Substitutions in a nanobody against a DEAD/DEAH box helicase

The target was a DEAD/DEAH box helicase from Limosilactobacillus, possibly a single domain of it.

Target sequence: MYQLRDYQQETVDNIYKSIRQGHHSIMVQQPPRTGKTVIMADIARRATAKGNRIIFIVHRQEIVEQVIKTFKNNDVDMNLAQIGMVQTFTRHIDKLKPPAIIFVDEAHHALAETYRRILDGFPKAYKLLFTATPYRLNGKGFTDVADDLITGKSVPWLIKHSFLAPVDYYAPSQIDISKLRTKSTGDFSCLLYTS

Starting nanobody, numbered sequentially along the chain: QVQLQESGGGLVQPGGSLRLSCAASGRTSGAIIMSWFRQAPGKEREFVATARVKSGLTFYADSVQGRFTVSRDNAKNTVYLQMNSLKPEDTAVYYCAILIYRPSGEFEWYWGQGTQVTVSS

The two are predicted to dock like this:
């Protein structure tokens, strides 16, 4: 089981604070390789430990097995977790047991009809919509699916504080660091606090 | 500006019913949800019920599920909370709230002044 880093724990705390404030569908933005799946695993572990079901929606098949491994390694009760491709869930929506939480990875897909059918089909479930992509919620209609936005620490901040090295962004399929730093002023607000 | 006016509170016996109303006026463009919260003496304010403006989907706190119903009258820009099977622990000031997403990219909560609900024999 992985221990959360301080910035990851801060994100978890902000998610629960948003829930207590009356939000039910929360967009969570963090840069790639900052451990979004570990954050989701921590929340899923706590929820399944209380007997709550979760659904985890991914867009690509190769992500399914990575999430399963991370969830098992973080003591998620896999009998209460339904992890899969969006297409599988929409085809078999009648067979899904109602969850308490729906996780969406790559949440820039959340406006697509296939995702909307699942999200709207379980109105009592909390929705946690994770993305690495910078967002302005009003420009794309995302307020149809989200009612809060939580943003993580910037890539420059994480490099400055030694949570990321620049080499993590130059792996064999290089990530363009300028894209990870290009945030419009209106798309980002820091809602994270160190306690 | 956005103004919220609650009404319908009062004193009721256990097992009784009340219907709260909240009329919203002013600049309500961008409204996402209309919600009810409550605050009992000596406690923090807690969520009660929500209705999404566009979809009409509703969500309830566990403590009121099955007893309270939130609804909206689109023509009057008004949200209602029907409270049935009231218990002494439902005694609180009930607040209406509206969440608005502004073009500036910010979520803004607006709150009413509250209406007292007292459940006592």
């Amino acid at each position: 089981m992985y221990q959360l880093r301080d910035y990851q724990q801060e994100t978890v705390d902000n998610i629960y604070k948003s829930i207590r404030q009356g939000h039910h569908s929360i967009m969570v933005q963090q840069p790639p390789r900052t451990g979004k799946t570990v954050i989701m695993a921590d929340i899923a572990r706590r929820a399944t430990a209380k007997g709550n079901r979760i659904i985890f929606i991914v867009h690509r098949q190769e992500i399914v097995e990575q999430v399963i491994k991370t969830f098992k390694n973080n003591d998620v009760d896999m009998n209460l977790a339904q992890i899969g491709m969006v297409q599988t869930f929409t085809r078999h929506i009648d067979k899904l047991k109602p969850p308490a939480i729906i996780f969406v990875d790559e949440a820039h897909h959340a406006l697509a009809e296939t995702y909307r059918r699942i999200l709207d089909g379980f109105p009592k479930a909390y929705k946690l919509l994770f993305t690495a992509t910078p967002y302005r919620l009003n420009g794309k209609g995302f307020t149809d699916v989200a009612d809060d936005l939580i943003t993580g620490k910037s890539v420059p901040w994480l490099i400055k504080h030694s949570f990321l090295a620049p080499v993590d962004y130059y792996a064999p399929s290089q990530i363009d660091i300028s894209k990870l730093r290009t945030k419009s002023t209106g798309d980002f607000s820091c809602l994270l606090y160190t306690s | 500006q956005v103004q919220l006016q609650e009404s319908g509170g009062g004193l009721v016996q256990p097992g009784g019913s009340l219907r709260l109303s909240c009329a919203a006026s002013g600049r309500t463009s961008g409204a996402i949800i209309m919600s009810w919260f409550r605050q009992a003496p000596g406690k923090e304010r807690e969520f009660v019920a929500t209705a999404r403006v566009k979809s009409g989907l509703t969500f309830y706190a566990d403590s009121v599920q099955g007893r309270f119903t939130v609804s909206r009258d689109n023509a009057k820009n008004t949200v209602y909370l029907q409270m049935n099977s009231l218990k002494p622990e439902d005694t609180a000031v009930y607040y209406c709230a509206i969440l608005i997403y502004r073009p500036s990219g910010e979520f803004e909560w607006y709150w009413g002044q509250g209406t007292q609900v007292t459940v006592s024999s």

Every effect reported here, like every structure, was predicted by computation rather than measured.

The first design made the substitution p.Tyr101Leu in CDR3, where the tyrosine lay against target Leu137, Asn138 and Thr143 and hydrogen bonded to the Leu137 backbone. It was predicted to be damaging, so the starting nanobody remained the working design. No reliable binding pose emerged, perhaps because leucine offers neither a broad ring nor a hydroxyl.

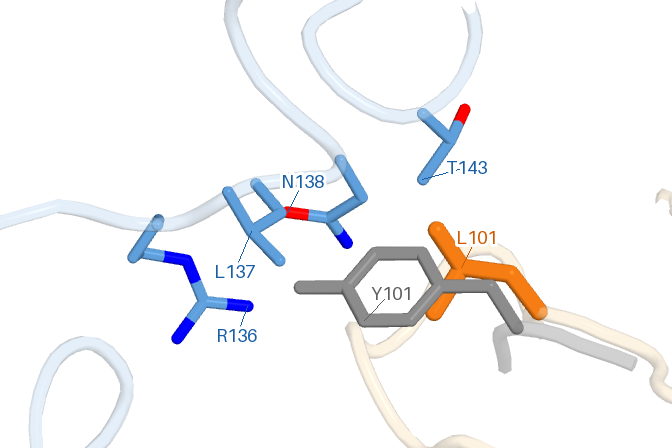
The p.Tyr101Leu variant laid onto the earlier pose, with the old side chain gray, the new one orange and target Arg136, Leu137, Asn138 and Thr143 blue. Dashes in these pictures mark polar contacts in a single prediction; the text goes by what most predictions agree on, which may be fewer bonds.

In CDR1, p.Ile32Ser replaced an isoleucine that rested on target Thr143. The design was expected to reduce affinity and was set aside. Its pose was uncertain, but small, polar serine probably could not cover the threonine's methyl group as isoleucine could.

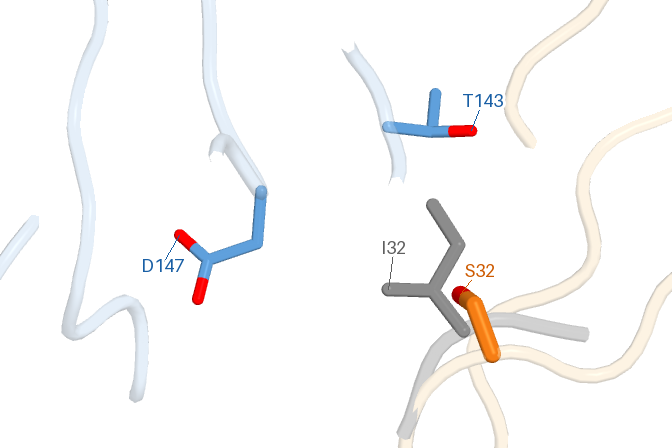
The p.Ile32Ser variant on the earlier pose, near target Thr143 and Asp147.

Next, p.Phe107Ile changed a CDR3 ring that touched target Leu137, Asp147 and Asp148. This design was predicted to bind worse and was dropped. It could not be placed with confidence. Since isoleucine is also hydrophobic, the ring's size and flat shape probably mattered.

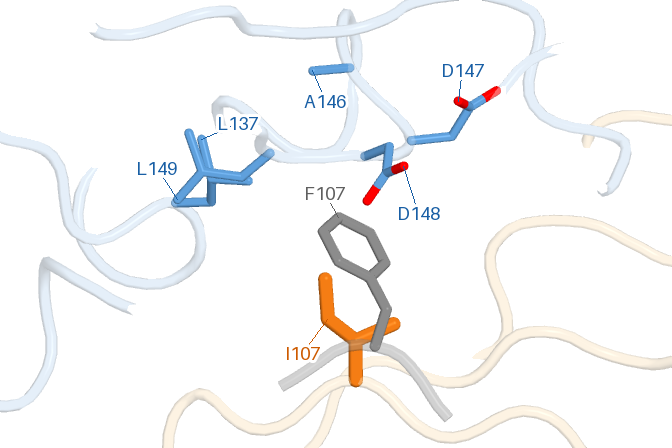
The p.Phe107Ile variant on the earlier pose, beside target Leu137 and Ala146 to Leu149.

In CDR2, p.Lys54Arg altered a lysine that formed a salt bridge with target Asp144. It was predicted to be advantageous and entered the working design. Arginine kept the same bridge, and its guanidinium group may have met the carboxylate with better reach or geometry.

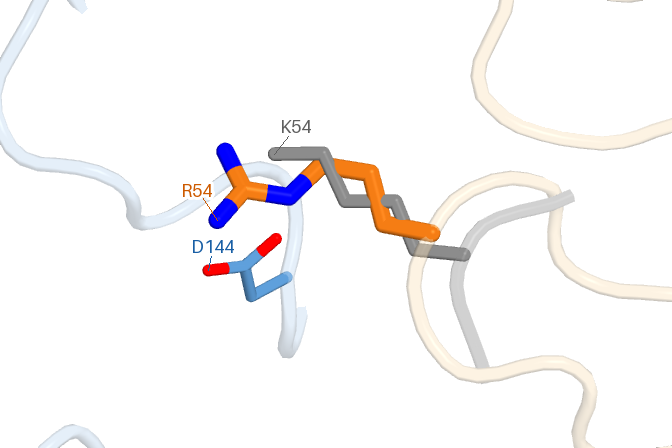
The p.Lys54Arg substitution with target Asp144.

The substitution p.Tyr101Gln returned to the CDR3 tyrosine, still lying against target Leu137, Asn138 and Thr143. It was expected to reduce affinity greatly and was not kept. There was no dependable pose to inspect. Glutamine can form hydrogen bonds, so polarity alone apparently could not replace the ring.

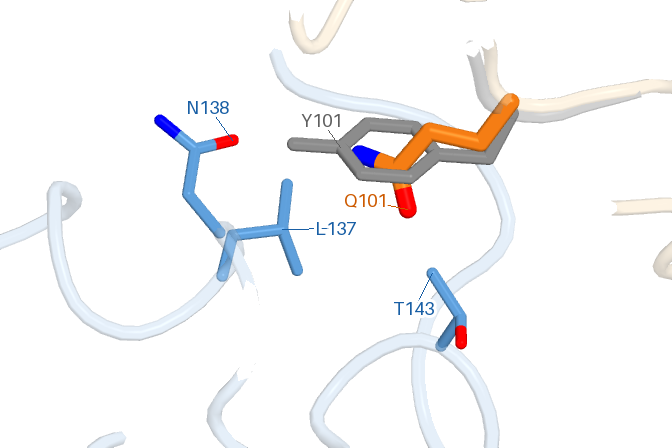
The p.Tyr101Gln variant on the earlier pose, with target Leu137, Asn138 and Thr143.

The following design combined p.Leu99Tyr and p.Tyr101Phe in CDR3. The leucine had touched target His23 and Asp147, and the tyrosine target Leu137, Asn138 and Thr143. The pair was predicted to be damaging and was discarded. In a shifted pose, Tyr99 met target His23 and Asp148, hydrogen bonding to the latter, while Phe101 retained only Asn138. Binder Phe107 also exchanged target Leu137 for Phe142. Either the added bulk or the missing hydroxyl could have been responsible.

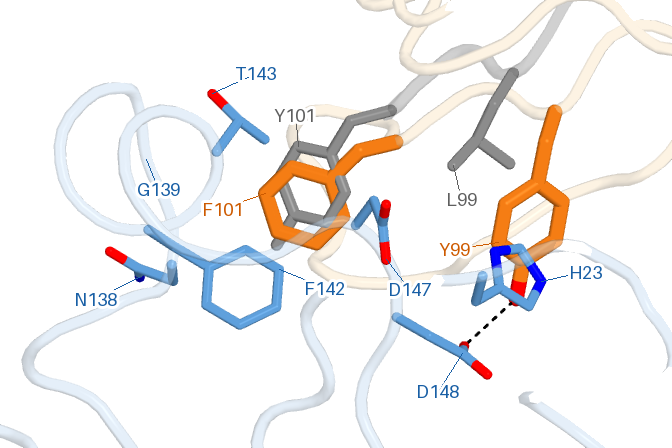
The p.Leu99Tyr and p.Tyr101Phe substitutions among target residues including His23, Asn138, Thr143 and Asp148.

Further along CDR3, p.Trp109Leu replaced a tryptophan that covered target Gly22 and His23 and hydrogen bonded to the histidine. The design was predicted to bind much worse and was abandoned. No trustworthy pose was found, plausibly because leucine lacks both the aromatic face and a side-chain hydrogen bond donor.

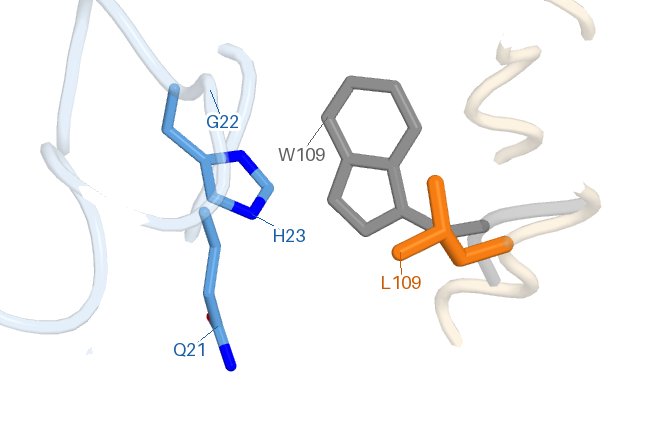
The p.Trp109Leu variant on the earlier pose, facing target Gln21, Gly22 and His23.

In CDR1, p.Ile33Leu changed a residue that only grazed target Gly22 and Asp147. It was expected to enhance affinity and joined Arg54 in the working design. Leu33 settled against Asp147, while binder Phe107 gained target Thr143 and binder Tyr101 lost target Asn138. Moving the side chain's branch point outward probably improved the fit without adding volume.

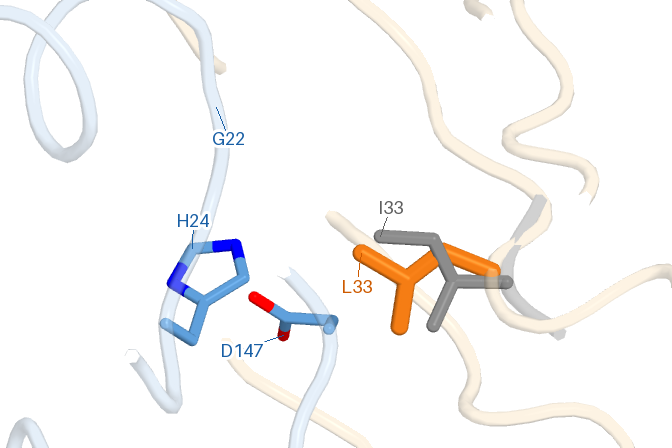
The p.Ile33Leu substitution with target Gly22, His24 and Asp147.

Another design paired p.Arg52Thr in CDR2 with p.Phe107Ala in CDR3. The arginine had formed a salt bridge with target Asp147 and a hydrogen bond to the Thr143 backbone, while the phenylalanine contacted both residues and Asp148. Together they were predicted to be severely damaging, and neither was retained. The pose was unresolved. Losing the charge, the ring or both could explain the result.

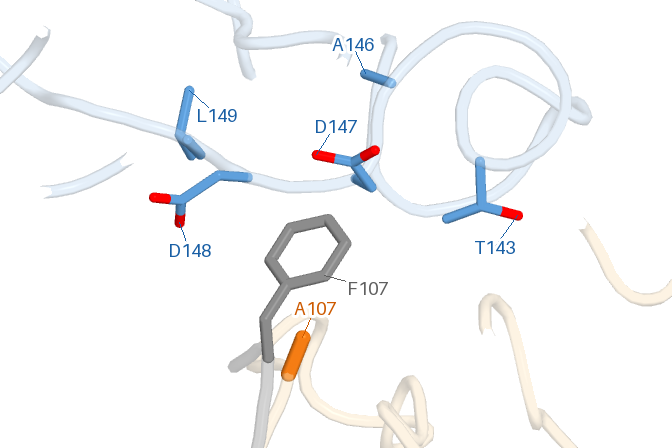
The p.Phe107Ala substitution on the earlier pose, near target Thr143 and Ala146 to Leu149.

With p.Leu99Phe, a ring replaced the CDR3 leucine that touched target His23 and Asp147. This was expected to reduce affinity, so leucine stayed. Phe99 kept only His23, and the pose moved, with framework Phe47 leaving target His24 for Gln21 and Gly22, and framework Phe37 losing Gly22. Alongside the earlier tyrosine design, this suggested that a rigid ring fitted poorly here.

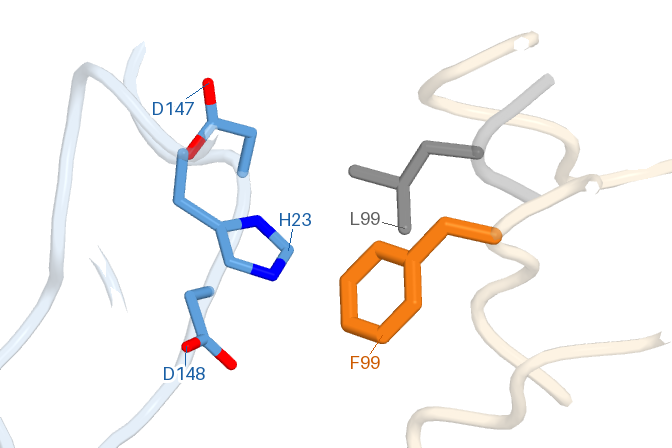
The p.Leu99Phe substitution with target His23, Asp147 and Asp148.

In CDR2, p.Leu57Asp altered a leucine that leaned on target Asp120. The design was predicted to bind worse and was not adopted. Asp57 touched target Pro123 instead, and binder Tyr101 regained target Asn138, hydrogen bonding to its backbone. Repulsion between the two aspartates may have outweighed that gain.

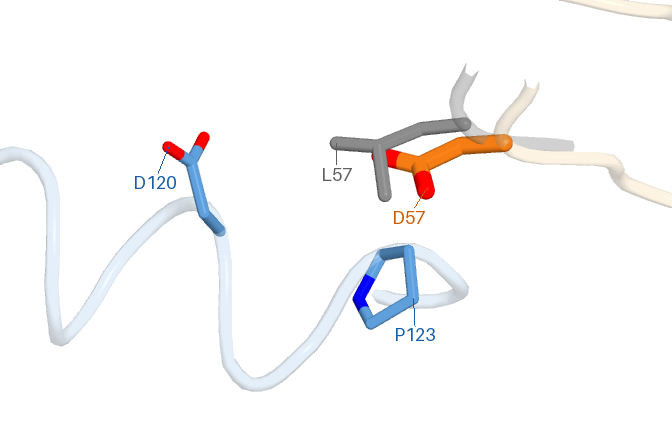
The p.Leu57Asp substitution with target Asp120 and Pro123.

Then p.Tyr101Asp replaced the CDR3 tyrosine, whose only steady partner by this stage was target Thr143. It was predicted to be highly damaging, and tyrosine was kept. The variant could not be positioned reliably. It removed the ring, as leucine and glutamine had, and its negative charge probably suited this acidic surface poorly.

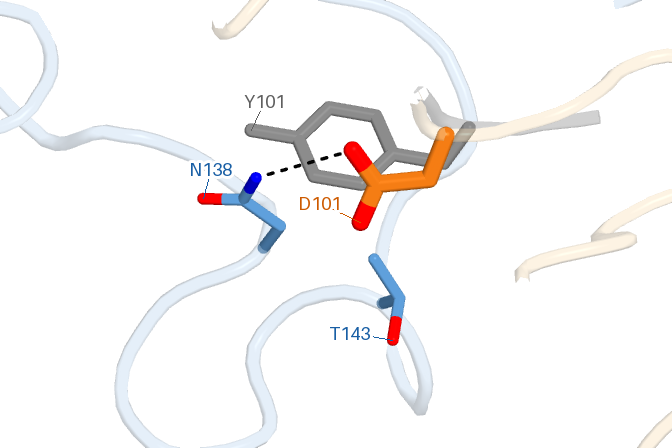
The p.Tyr101Asp substitution with target Asn138 and Thr143.

The next design joined p.Leu99Arg and p.Trp109Tyr in CDR3. The leucine had contacted target His23 and Asp147, while the tryptophan lay over Gly22 and His23 with a hydrogen bond to the latter. The pair was expected to enhance affinity greatly, and both entered the working design. Arg99 and Tyr109 each rested against target His23 and hydrogen bonded to it. Arg99 also made a hydrogen bond to the target Asp147 backbone and a salt bridge with Asp148.

The pose shifted too, bringing binder Phe47 onto target Gln21 and Gly22 and binder Leu57 onto target Pro123, while binder Arg52 lost its hydrogen bond to target Thr143. Long, flexible arginine probably suited the site by linking the histidine to the acidic residues, with tyrosine preserving much of the tryptophan's role. Neither substitution was tried alone, so the gain belonged to the pair.

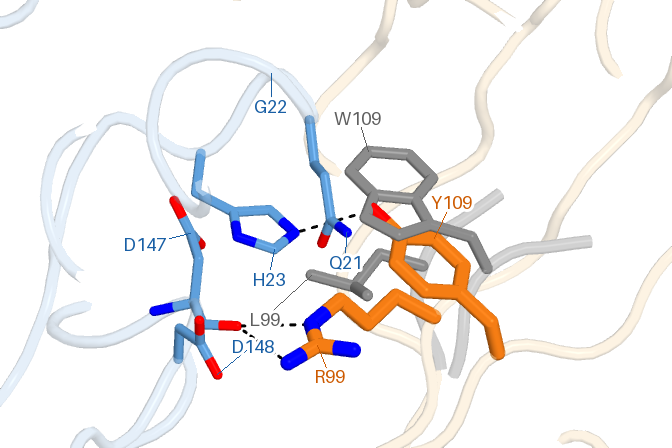
The p.Leu99Arg and p.Trp109Tyr substitutions with target Gln21 to His23, Asp147 and Asp148.

The substitution p.Arg99Asn put a shorter, neutral side chain in place of the arginine that engaged target His23, Asp147 and Asp148. The design was predicted to bind far worse, so arginine remained. The pose moved, and Asn99 held only the hydrogen bond to the Asp147 backbone. Arginine's reach and charge therefore appeared important in this working design.

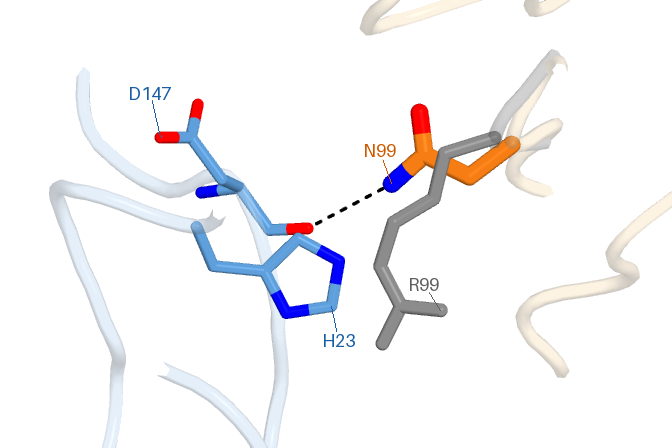
The p.Arg99Asn substitution near target His23 and Asp147, with the earlier binder laid onto the new pose.

A further design carried p.Ser29Phe in CDR1 and p.Ser104Asp in CDR3, where neither serine had a lasting target contact. The pair was predicted to be tolerated, with essentially no change, and was not carried forward. Neither new residue engaged the target consistently, which probably explained the neutral result.

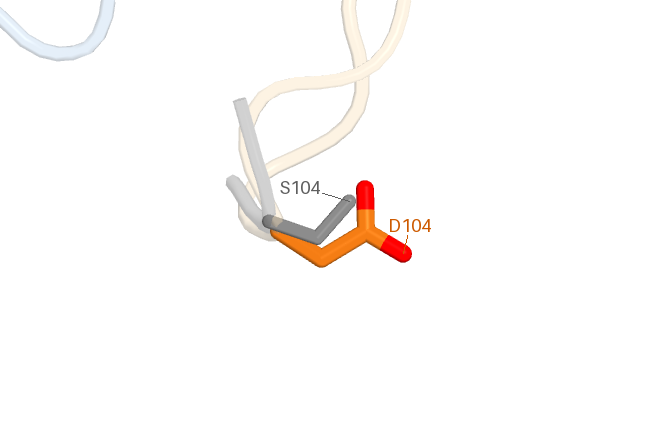
The p.Ser104Asp substitution, with no target residue near enough to draw.

The best design overall carried p.Ile33Leu, p.Lys54Arg, p.Leu99Arg and p.Trp109Tyr. It had a confidently modelled interface and was predicted to bind far better than the starting nanobody.

Final sequence: QVQLQESGGGLVQPGGSLRLSCAASGRTSGAILMSWFRQAPGKEREFVATARVRSGLTFYADSVQGRFTVSRDNAKNTVYLQMNSLKPEDTAVYYCAIRIYRPSGEFEYYWGQGTQVTVSS

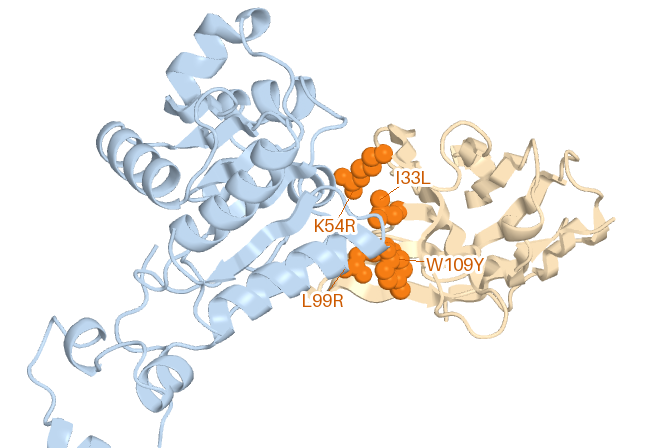
The final complex, with the target pale blue, the binder pale orange and side chains that differ from the start as orange spheres.

Taken together, the predictions favored arginines facing the target's acidic residues: binder Arg54 with Asp144, Arg99 with Asp148 and also His23, and probably Arg52 with Asp147, although position 52 was never changed alone. They also favored aromatic CDR3 residues, with Tyr101 on target Leu137 and Thr143, Phe107 across target Leu137 and Ala146 to Leu149, and a hydrogen-bonding ring at 109 against target His23. Aliphatic side chains were preferred at binder positions 32, 33 and 57, beside target Thr143, Asp147 and Pro123 respectively. Binder Phe37, Phe47, Thr58 and Phe59 completed the interface but were not varied. The predictions argued against removing the CDR3 rings, putting a ring or a short neutral residue at 99, shrinking 32 to serine, or introducing negative charge at 57 or 101.